The target is a STAS/SEC14 domain-containing protein from Pontibacter.

Target sequence: MTISSTPAADLVYLPDTEVLMLRWKEKPDTTSFKKEYMMAFQFVAKYPHIRYYCTDLTKSGAFERDQELWLTTYFYDTVNKLLHADVFAAVVFSEKHFNAIVHNYMLQAANAKHNFIHFNYFTLLPEALHWLRSIKKDQDMIIS

Starting minibinder: MSPEQRELRRLARRFVRDYRRLKRFLDRIGDNGELTPEERAEFRSLRRRANSSEMRLKAYARRNGLDFSEFLEELQ

Backbone model:
Amino acid sequence: MTISSTPAADLVYLPDTEVLMLRWKEKPDTTSFKKEYMMAFQFVAKYPHIRYYCTDLTKSGAFERDQELWLTTYFYDTVNKLLHADVFAAVVFSEKHFNAIVHNYMLQAANAKHNFIHFNYFTLLPEALHWLRSIKKDQDMIIS
Amino acid sequence: MSPEQRELRRLARRFVRDYRRLKRFLDRIGDNGELTPEERAEFRSLRRRANSSEMRLKAYARRNGLDFSEFLEELQ
């Protein structure tokens, strides 16, 4: 189910696995960046059961510093106020960003304000989606 | 130290250990192109372990209203 498709990004919902996926086709400018994340927020406000997220950065690379700052100082807090629940976020980078993956992983862990987001980092989209399916399967078994 | 703070410290130290193992692996292989099959398998295992310990740490901290940032200072 395609929610948005632009030259810069695709926002897609995968209903079978309940994954909301944001795929960047190029490095975004900050206006496009905020627009896609706010569109994702509006979708989740309509379907607040969604807990599984995937961001594909293989073609865009890492975000700019002001974009990362907007996520950490505004967007994640806004999502937390809406959901009041743990969420799982898979991020996919090209292998050229391995050291950045490790450093970002530690920065996310050290950011205790956003401990409701469980990030994991991958270099292959199928592995990221498999991880989210495995988490969902485990979550469904615990709740049942 | 309370039982909850003692458990938090244990979970944080486990995460720190798993992170350091992953970082040493990444430092060893560098940014030299694609991984070999053996390197991909090792990366996958180290990533899984670090992710699992992070998730347990964050879930415990959130459930008990605790802050683990002081235990991460060991990573500096």
């Amino acid at each position: 189910m395609t929610i948005s498709s632009t030259p810069a990004a695709d926002l897609v919902y995968l209903p079978d696995t309940e994954v909301l996926m944001l795929r960047w086709k190029e490095k975004p400018d900050t206006t496009s960046f905020k627009k896609e994340y706010m569109m994702a927020f509006q979708f989740v406000a309509k379907y607040p059961h969604i807990r599984y997220y995937c961001t594909d950065l293989t073609k865009s690379g890492a975000f700019e510093r002001d974009q990362e700052l907007w996520l950490t100082t505004y967007f994640y807090d806004t999502v937390n106020k809406l959901l009041h629940a743990d969420v799982f976020a898979a991020v996919v980078f090209s292998e050229k960003h391995f050291n950045a993956i490790v450093h970002n992983y530690m920065l996310q862990a050290a950011n205790a304000k956003h401990n409701f987001i469980h990030f994991n980092y991958f270099t292959l989209l199928p592995e990221a989606l498999h991880w989210l399916r495995s988490i969902k399967k485990d979550q469904d078994m615990i709740i049942s | 130290m309370s039982p909850e703070q003692r458990e938090l410290r244990r979970l944080a130290r486990r995460f720190v250990r798993d992170y350091r193992r992953l970082k040493r692996f990444l430092d060893r292989i560098g940014d030299n192109g694609e991984l070999t099959p053996e390197e991909r398998a090792e990366f996958r295992s180290l990533r899984r372990r670090a992710n699992s310990s992070e998730m347990r740490l964050k879930a415990y901290a959130r459930r008990n209203g605790l802050d683990f940032s002081e235990f991460l200072e060991e990573l500096q």

None of these binders has been made or tested, so every structure and binding effect here is a prediction.

## Round 1: L35F

L35F is predicted to boost binding, and the mutant becomes the template, the best design so far and the base for further mutations. In this binder loop, leucine and phenylalanine both lie against target E95 and F98 and make a backbone hydrogen bond to E95. Since the partners are unchanged, the larger aromatic side chain may simply cover the same patch more fully.

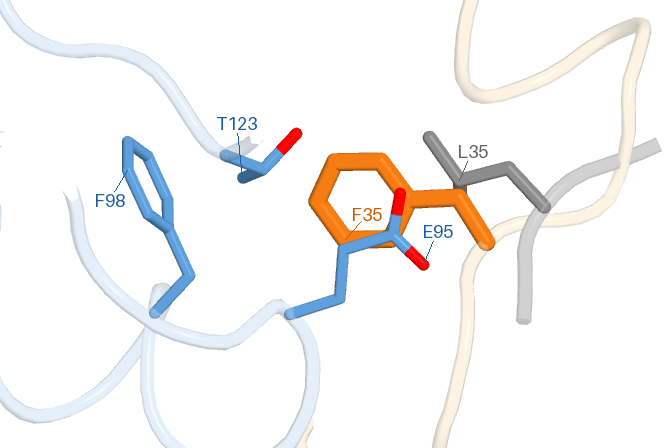
L35F with target E95, F98 and T123, showing the old side chain in gray, the new one in orange and target residues in blue. Each close-up shows one of several predicted models, with close polar atoms joined by dashes; a bond that most other predictions lack is treated as absent in the text.

## Round 2: F25L + M55F

F25L + M55F is disfavored by the calculation. Binder position 25, in helix 1, has no lasting target contact with either side chain. In helix 2, M55 rests against target F88 and I135, while F55 keeps F88 and trades I135 for H118. A rigid ring may fit here less well than flexible methionine, though the pairing leaves the cause open.

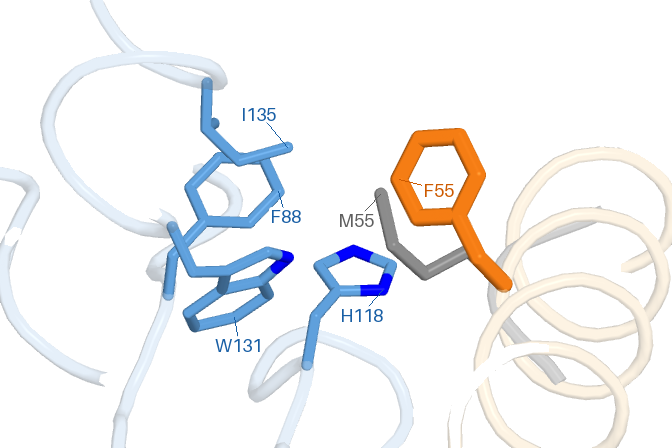
M55F beside target F88, H118, W131 and I135.

## Round 3: G30K + R47Q

G30K + R47Q is predicted to diminish binding. In the template, loop residue G30 only grazes target N99, whereas R47 in helix 2 lies along target N120 and F122 and forms a salt bridge with E127. Glutamine is shorter and uncharged, so losing that bridge is a plausible cost. The mutant cannot be placed reliably on the target, leaving its contacts unknown.

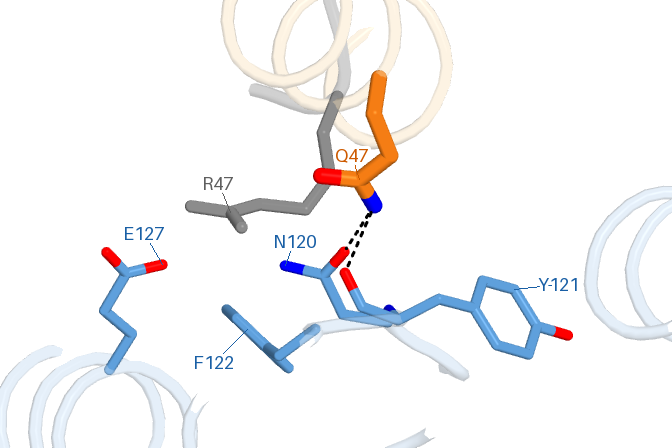
R47Q with target N120, Y121, F122 and E127.

## Round 4: F35R + R62E

F35R + R62E is strongly disfavored by the calculation, and no dependable binding arrangement emerges. The first mutation replaces the binder ring next to target F98 with a charged group. The second removes a helix 2 arginine that touches target F116 and pairs with D86, offering that aspartate a like charge instead. Either change could be costly.

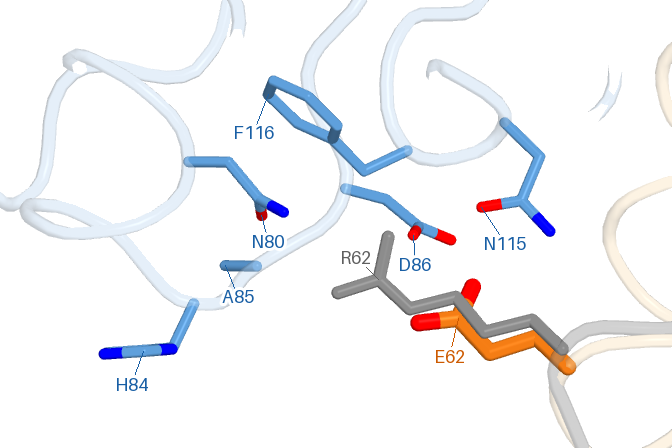
R62E overlaid on the template's pose, with target residues including D86, N115 and F116.

## Round 5: E34Q + R47Q

With E34Q + R47Q, predicted binding diminishes and the binder's placement is uncertain. Binder loop residue E34 sits near the similarly negative target E95, so neutralizing it might relieve some repulsion. R47Q, however, gives up the charge that pairs with target E127. Its presence in two disfavored pairs suggests that the arginine matters, although neither round isolates it.

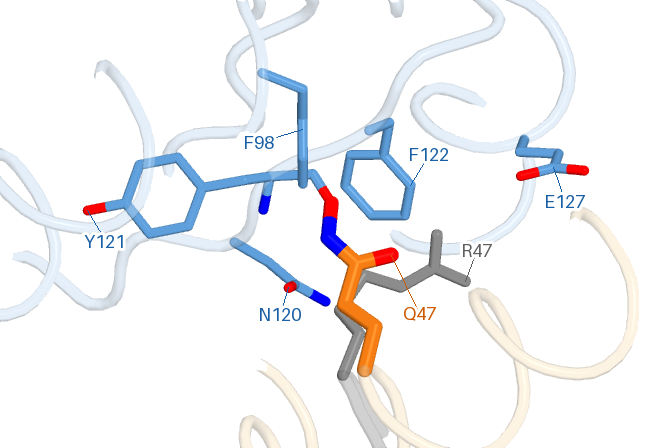
R47Q among target F98, N120, Y121, F122 and E127.

## Round 6: K23E + F35H

K23E + F35H is disfavored by the calculation. The template's K23, in helix 1, leans on target H103, and its F35 covers target E95 and F98. Glutamate shortens the first side chain and reverses its charge, while histidine makes the second smaller and more polar. Poorer nonpolar packing may be responsible, but there is no trustworthy model of this complex to check.

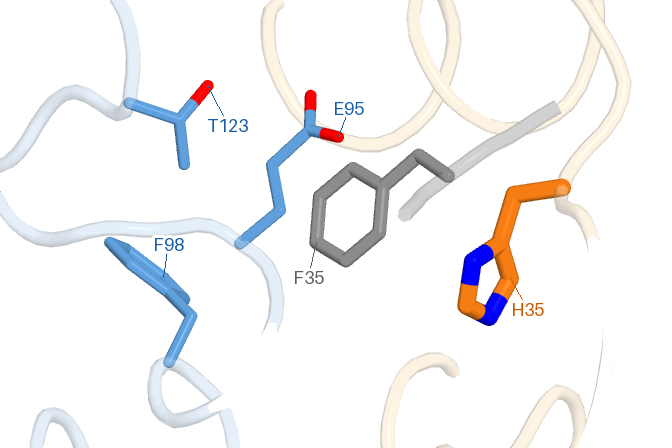
F35H overlaid on the template's pose, with target E95, F98 and T123.

## Round 7: R44K

R44K leaves predicted binding about the same, so the template keeps its arginine. Either side chain reaches from binder helix 2 to touch target E127 and form a salt bridge with it. A positive charge on a long, flexible arm appears to be enough here.

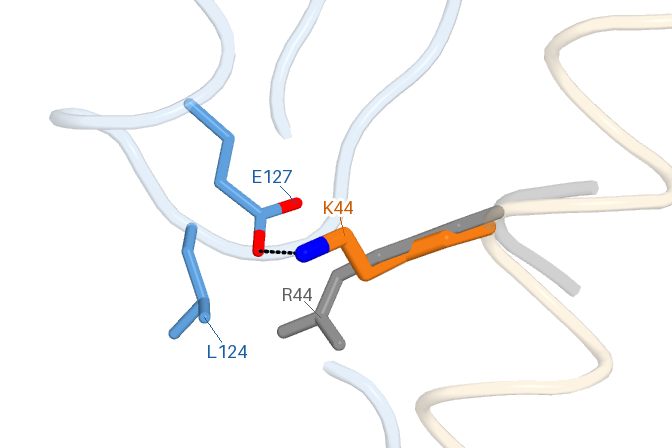
R44K next to target L124 and E127.

## Round 8: F43A

F43A is predicted to diminish binding. The ring of F43, in binder helix 2, nestles against target F98 and T123, while alanine holds no steady contact. Binder F15 and L22 also lose touch with target A110 and M106, respectively. New hydrogen bonds from binder R47 and N51 evidently do not compensate. As a lone mutation, this ties the loss to removing the ring.

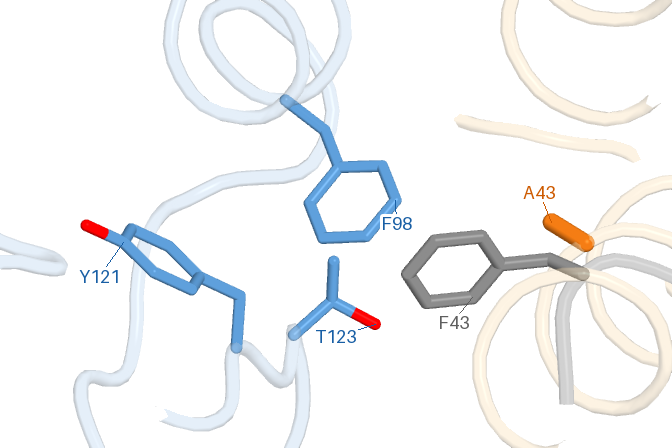
F43A with target F98, Y121 and T123.

## Round 9: F35D + F68M

For F35D + F68M, the calculation predicts sharply diminished binding and yields no reliable complex. Both positions are in binder loops, with F35 against target E95 and F98, and F68 against target A112. Aspartate would remove aromatic packing and bring a negative charge toward E95. That looks more disruptive than the nonpolar swap at 68, but the effects are not separated.

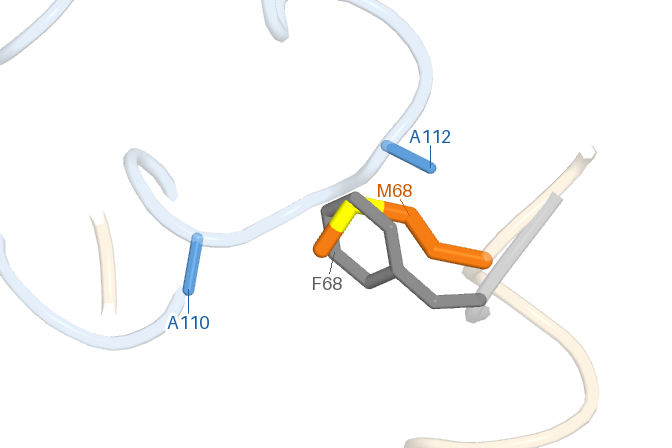
F68M overlaid on the template's pose, with target A110 and A112.

## Round 10: L26A + S52R

L26A + S52R is favored by the calculation, and both mutations enter the template. In binder helix 1, L26 touches target F98 and N99, whereas A26 touches F98 and V102. Binder Y19 picks up target L107 as binder L75 loses it, and binder F25 now reaches F98.

A small side chain may let helix 1 settle closer to the target. Position 52 in helix 2 has no persistent target contact before or after, though an indirect contribution is possible.

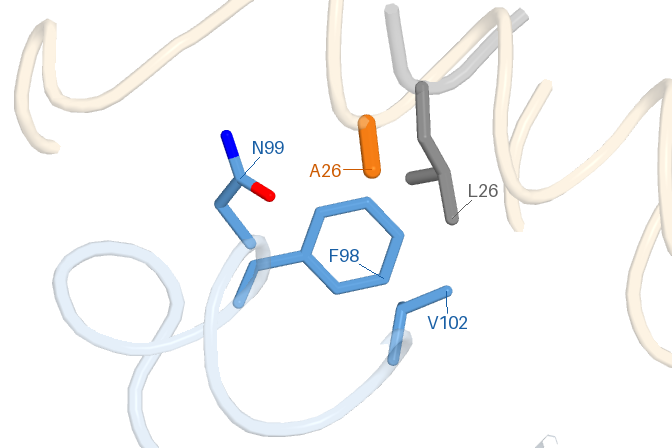
L26A facing target F98, N99 and V102.

## Round 11: R47K + K58P

R47K + K58P is predicted to diminish binding. Binder K47 hydrogen bonds to the backbone of target Y121 but lacks arginine's contacts with N120 and F122 and its salt bridge to E127. Further along helix 2, K58 touches target N115 and H118 and hydrogen bonds to the I117 backbone. Proline loses all of these and may also distort the helix, so both mutations are suspects.

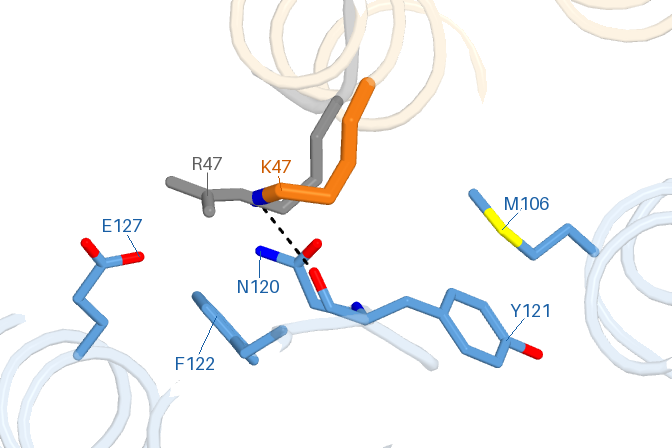
R47K with target M106, N120, Y121, F122 and E127.

## Round 12: D27F + F68N

D27F + F68N makes little difference to predicted binding and is not kept. Binder position 27, in helix 1, only brushes the target with either side chain. In the binder loop, F68's packing against target A112 and N115 gives way to a hydrogen bond from N68 to N115. The gains and losses may roughly cancel.

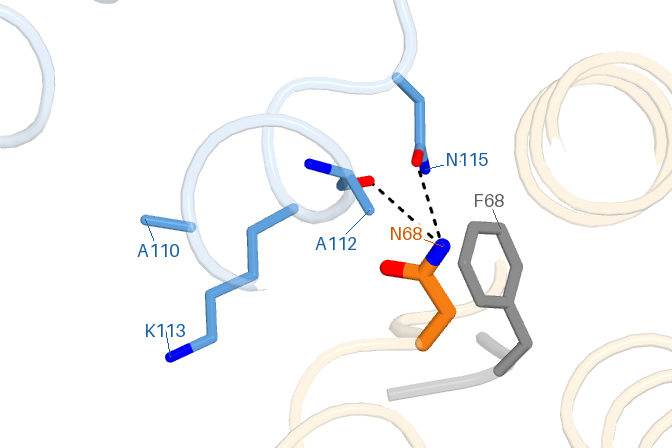
F68N near target A110, A112, K113 and N115.

## Round 13: Y19M + L72T

Y19M + L72T is predicted to boost binding, and the template takes both. In binder helix 1, methionine keeps tyrosine's contacts with target M106 and L107. In helix 3, threonine still touches target A110 and adds a hydrogen bond to its backbone, which leucine's side chain cannot make.

Elsewhere, binder A26 gains a backbone hydrogen bond to target N99, and binder F43 reaches target F93. The benefit could come from either mutation or from this wider adjustment.

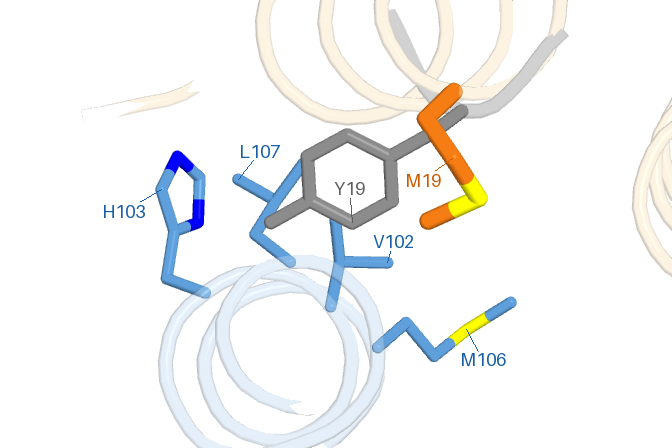
Y19M beside target V102, H103, M106 and L107.

## Round 14: A26I + F35R

A26I + F35R is heavily disfavored by the calculation, with no convincing placement of the binder. Branched isoleucine may crowd the spot where binder A26 meets target F98, N99 and V102. Arginine again replaces the binder's F35 ring, and although it could in principle pair with target E95, both designs carrying it fare very poorly.

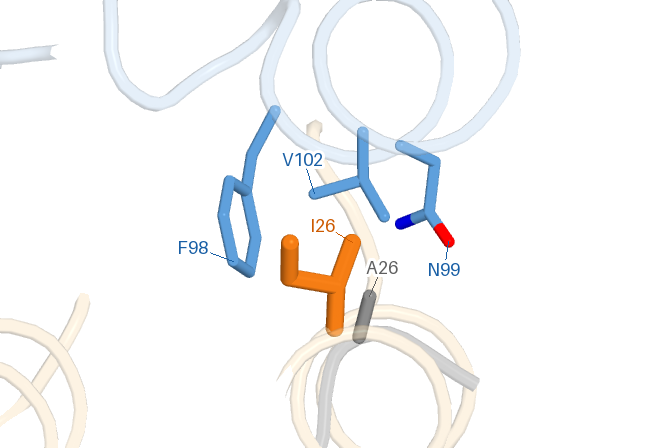
A26I overlaid on the template's pose, with target F98, N99 and V102.

## Round 15: N51F + E54H

N51F + E54H is favored by the calculation and carried forward. In binder helix 2, N51 touches target N120 and hydrogen bonds to the F119 backbone. Phenylalanine gives up that bond but spreads across target H118, F119, N120 and W131, a ring-rich patch that plausibly suits it.

Binder position 54 stays peripheral, skimming target F119 before and A109 and A110 after. The contacts point toward F51, without proving that it acts alone.

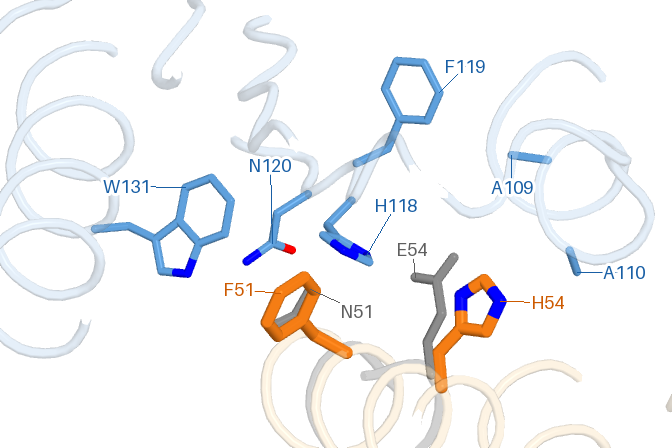
N51F + E54H with target A109, A110, H118, F119, N120 and W131.

## Round 16: A26Q + K58H

A26Q + K58H is predicted to diminish binding greatly. Binder Q26 touches target F98 and N99 but loses alanine's contact with V102 and its backbone hydrogen bond to N99. Binder M19 and K23 also let go of target L107, as if the larger residue displaces helix 1. Meanwhile, binder H58 stays against target N115 but lacks lysine's hydrogen bond to H118, so both sites may contribute.

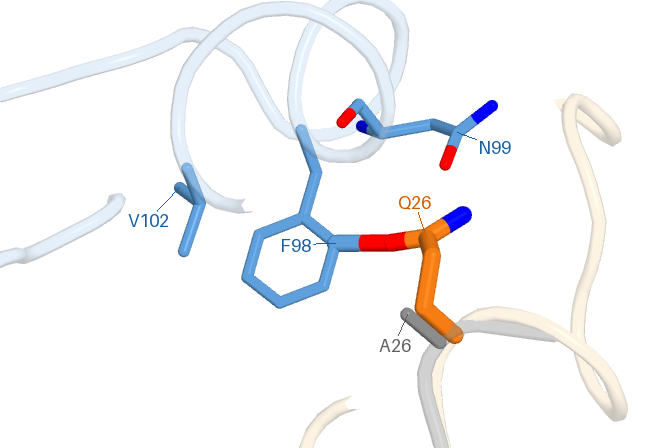
A26Q facing target F98, N99 and V102.

## Round 17: F25L + A50V

F25L + A50V boosts predicted binding, and both join the template. Binder L25 keeps the contact with target F98. In helix 2, A50 has no regular target partner, but the larger valine reaches target Y105, as binder M19 now does too.

Added nonpolar packing around Y105 is a reasonable explanation. F25L also appears in the disfavored pair of round 2, so it does not guarantee a gain.

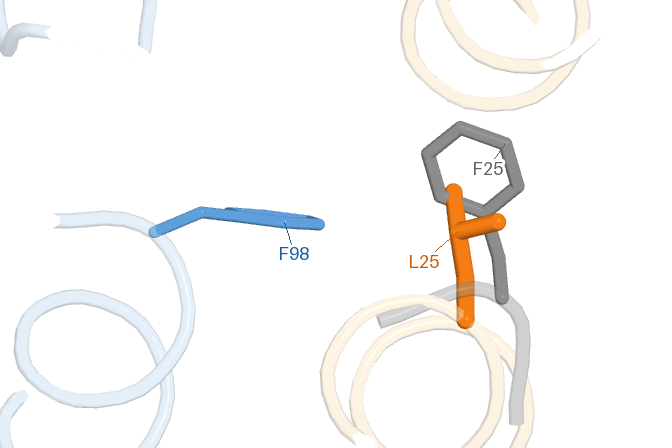
F25L next to target F98.

## Round 18: F43I + T72I

F43I + T72I is strongly disfavored by the calculation. Binder F43 spans target F93, F98 and T123, while isoleucine reaches only F98, and binder L25 loses its own contact with that ring. Binder I72 touches target A110 but has no hydroxyl to bond with its backbone. Hydrophobic character alone seems a poor substitute for the ring's reach, the hydrogen bond, or both.

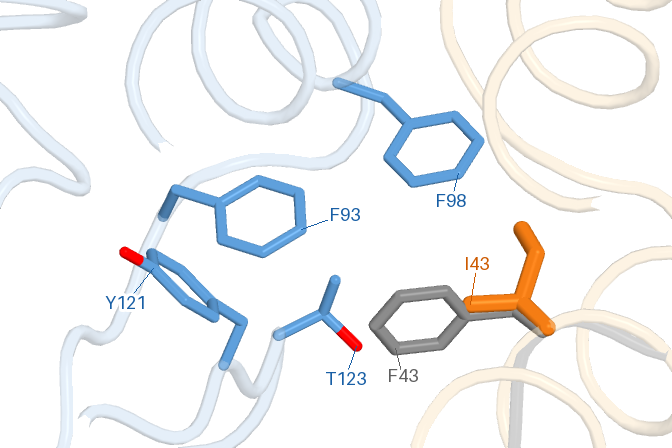
F43I with target F93, F98, Y121 and T123.

## What this target wants

The best design is the round 17 template, predicted to bind far better than the start. It carries Y19M + F25L + L26A + L35F + A50V + N51F + S52R + E54H + L72T.

Final sequence: MSPEQRELRRLARRFVRDMRRLKRLADRIGDNGEFTPEERAEFRSLRRRVFRSHMRLKAYARRNGLDFSEFTEELQ

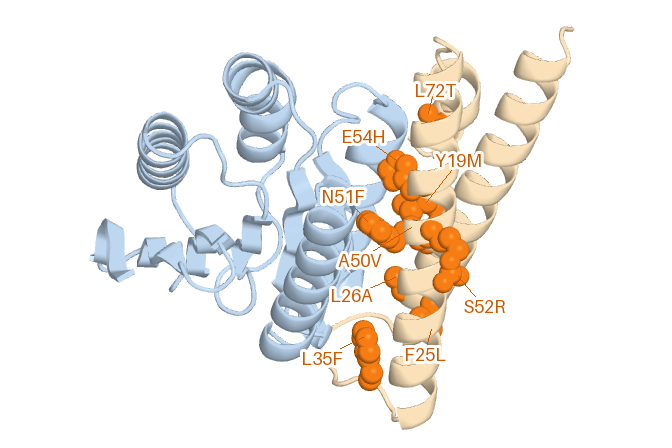
The whole final complex, with the target in pale blue, the binder in pale orange and side chains that differ from the start as orange spheres.

The predictions favor nonpolar packing around target F98. Phenylalanines at binder positions 35 and 43 have the clearest support, since each is tested by a single mutation. Evidence from paired mutations suggests a small residue at 26, methionine at 19 and valine at 50 near target Y105, and an aromatic ring at 51 against target H118, F119 and W131.

The favored designs also keep specific polar partners. Binder R47 and R62 pair with target E127 and D86, respectively, and either arginine or lysine serves at 44. Binder K58 and T72 hydrogen bond to the target backbone, at I117 and A110.

The calculations argue against charged or polar residues at binder position 35 and against removing the ring at 43. With less certainty about individual causes, they also discourage bulk at 26, glutamine or lysine at 47, proline or histidine at 58, a negative charge at 62 and loss of the hydroxyl at 72.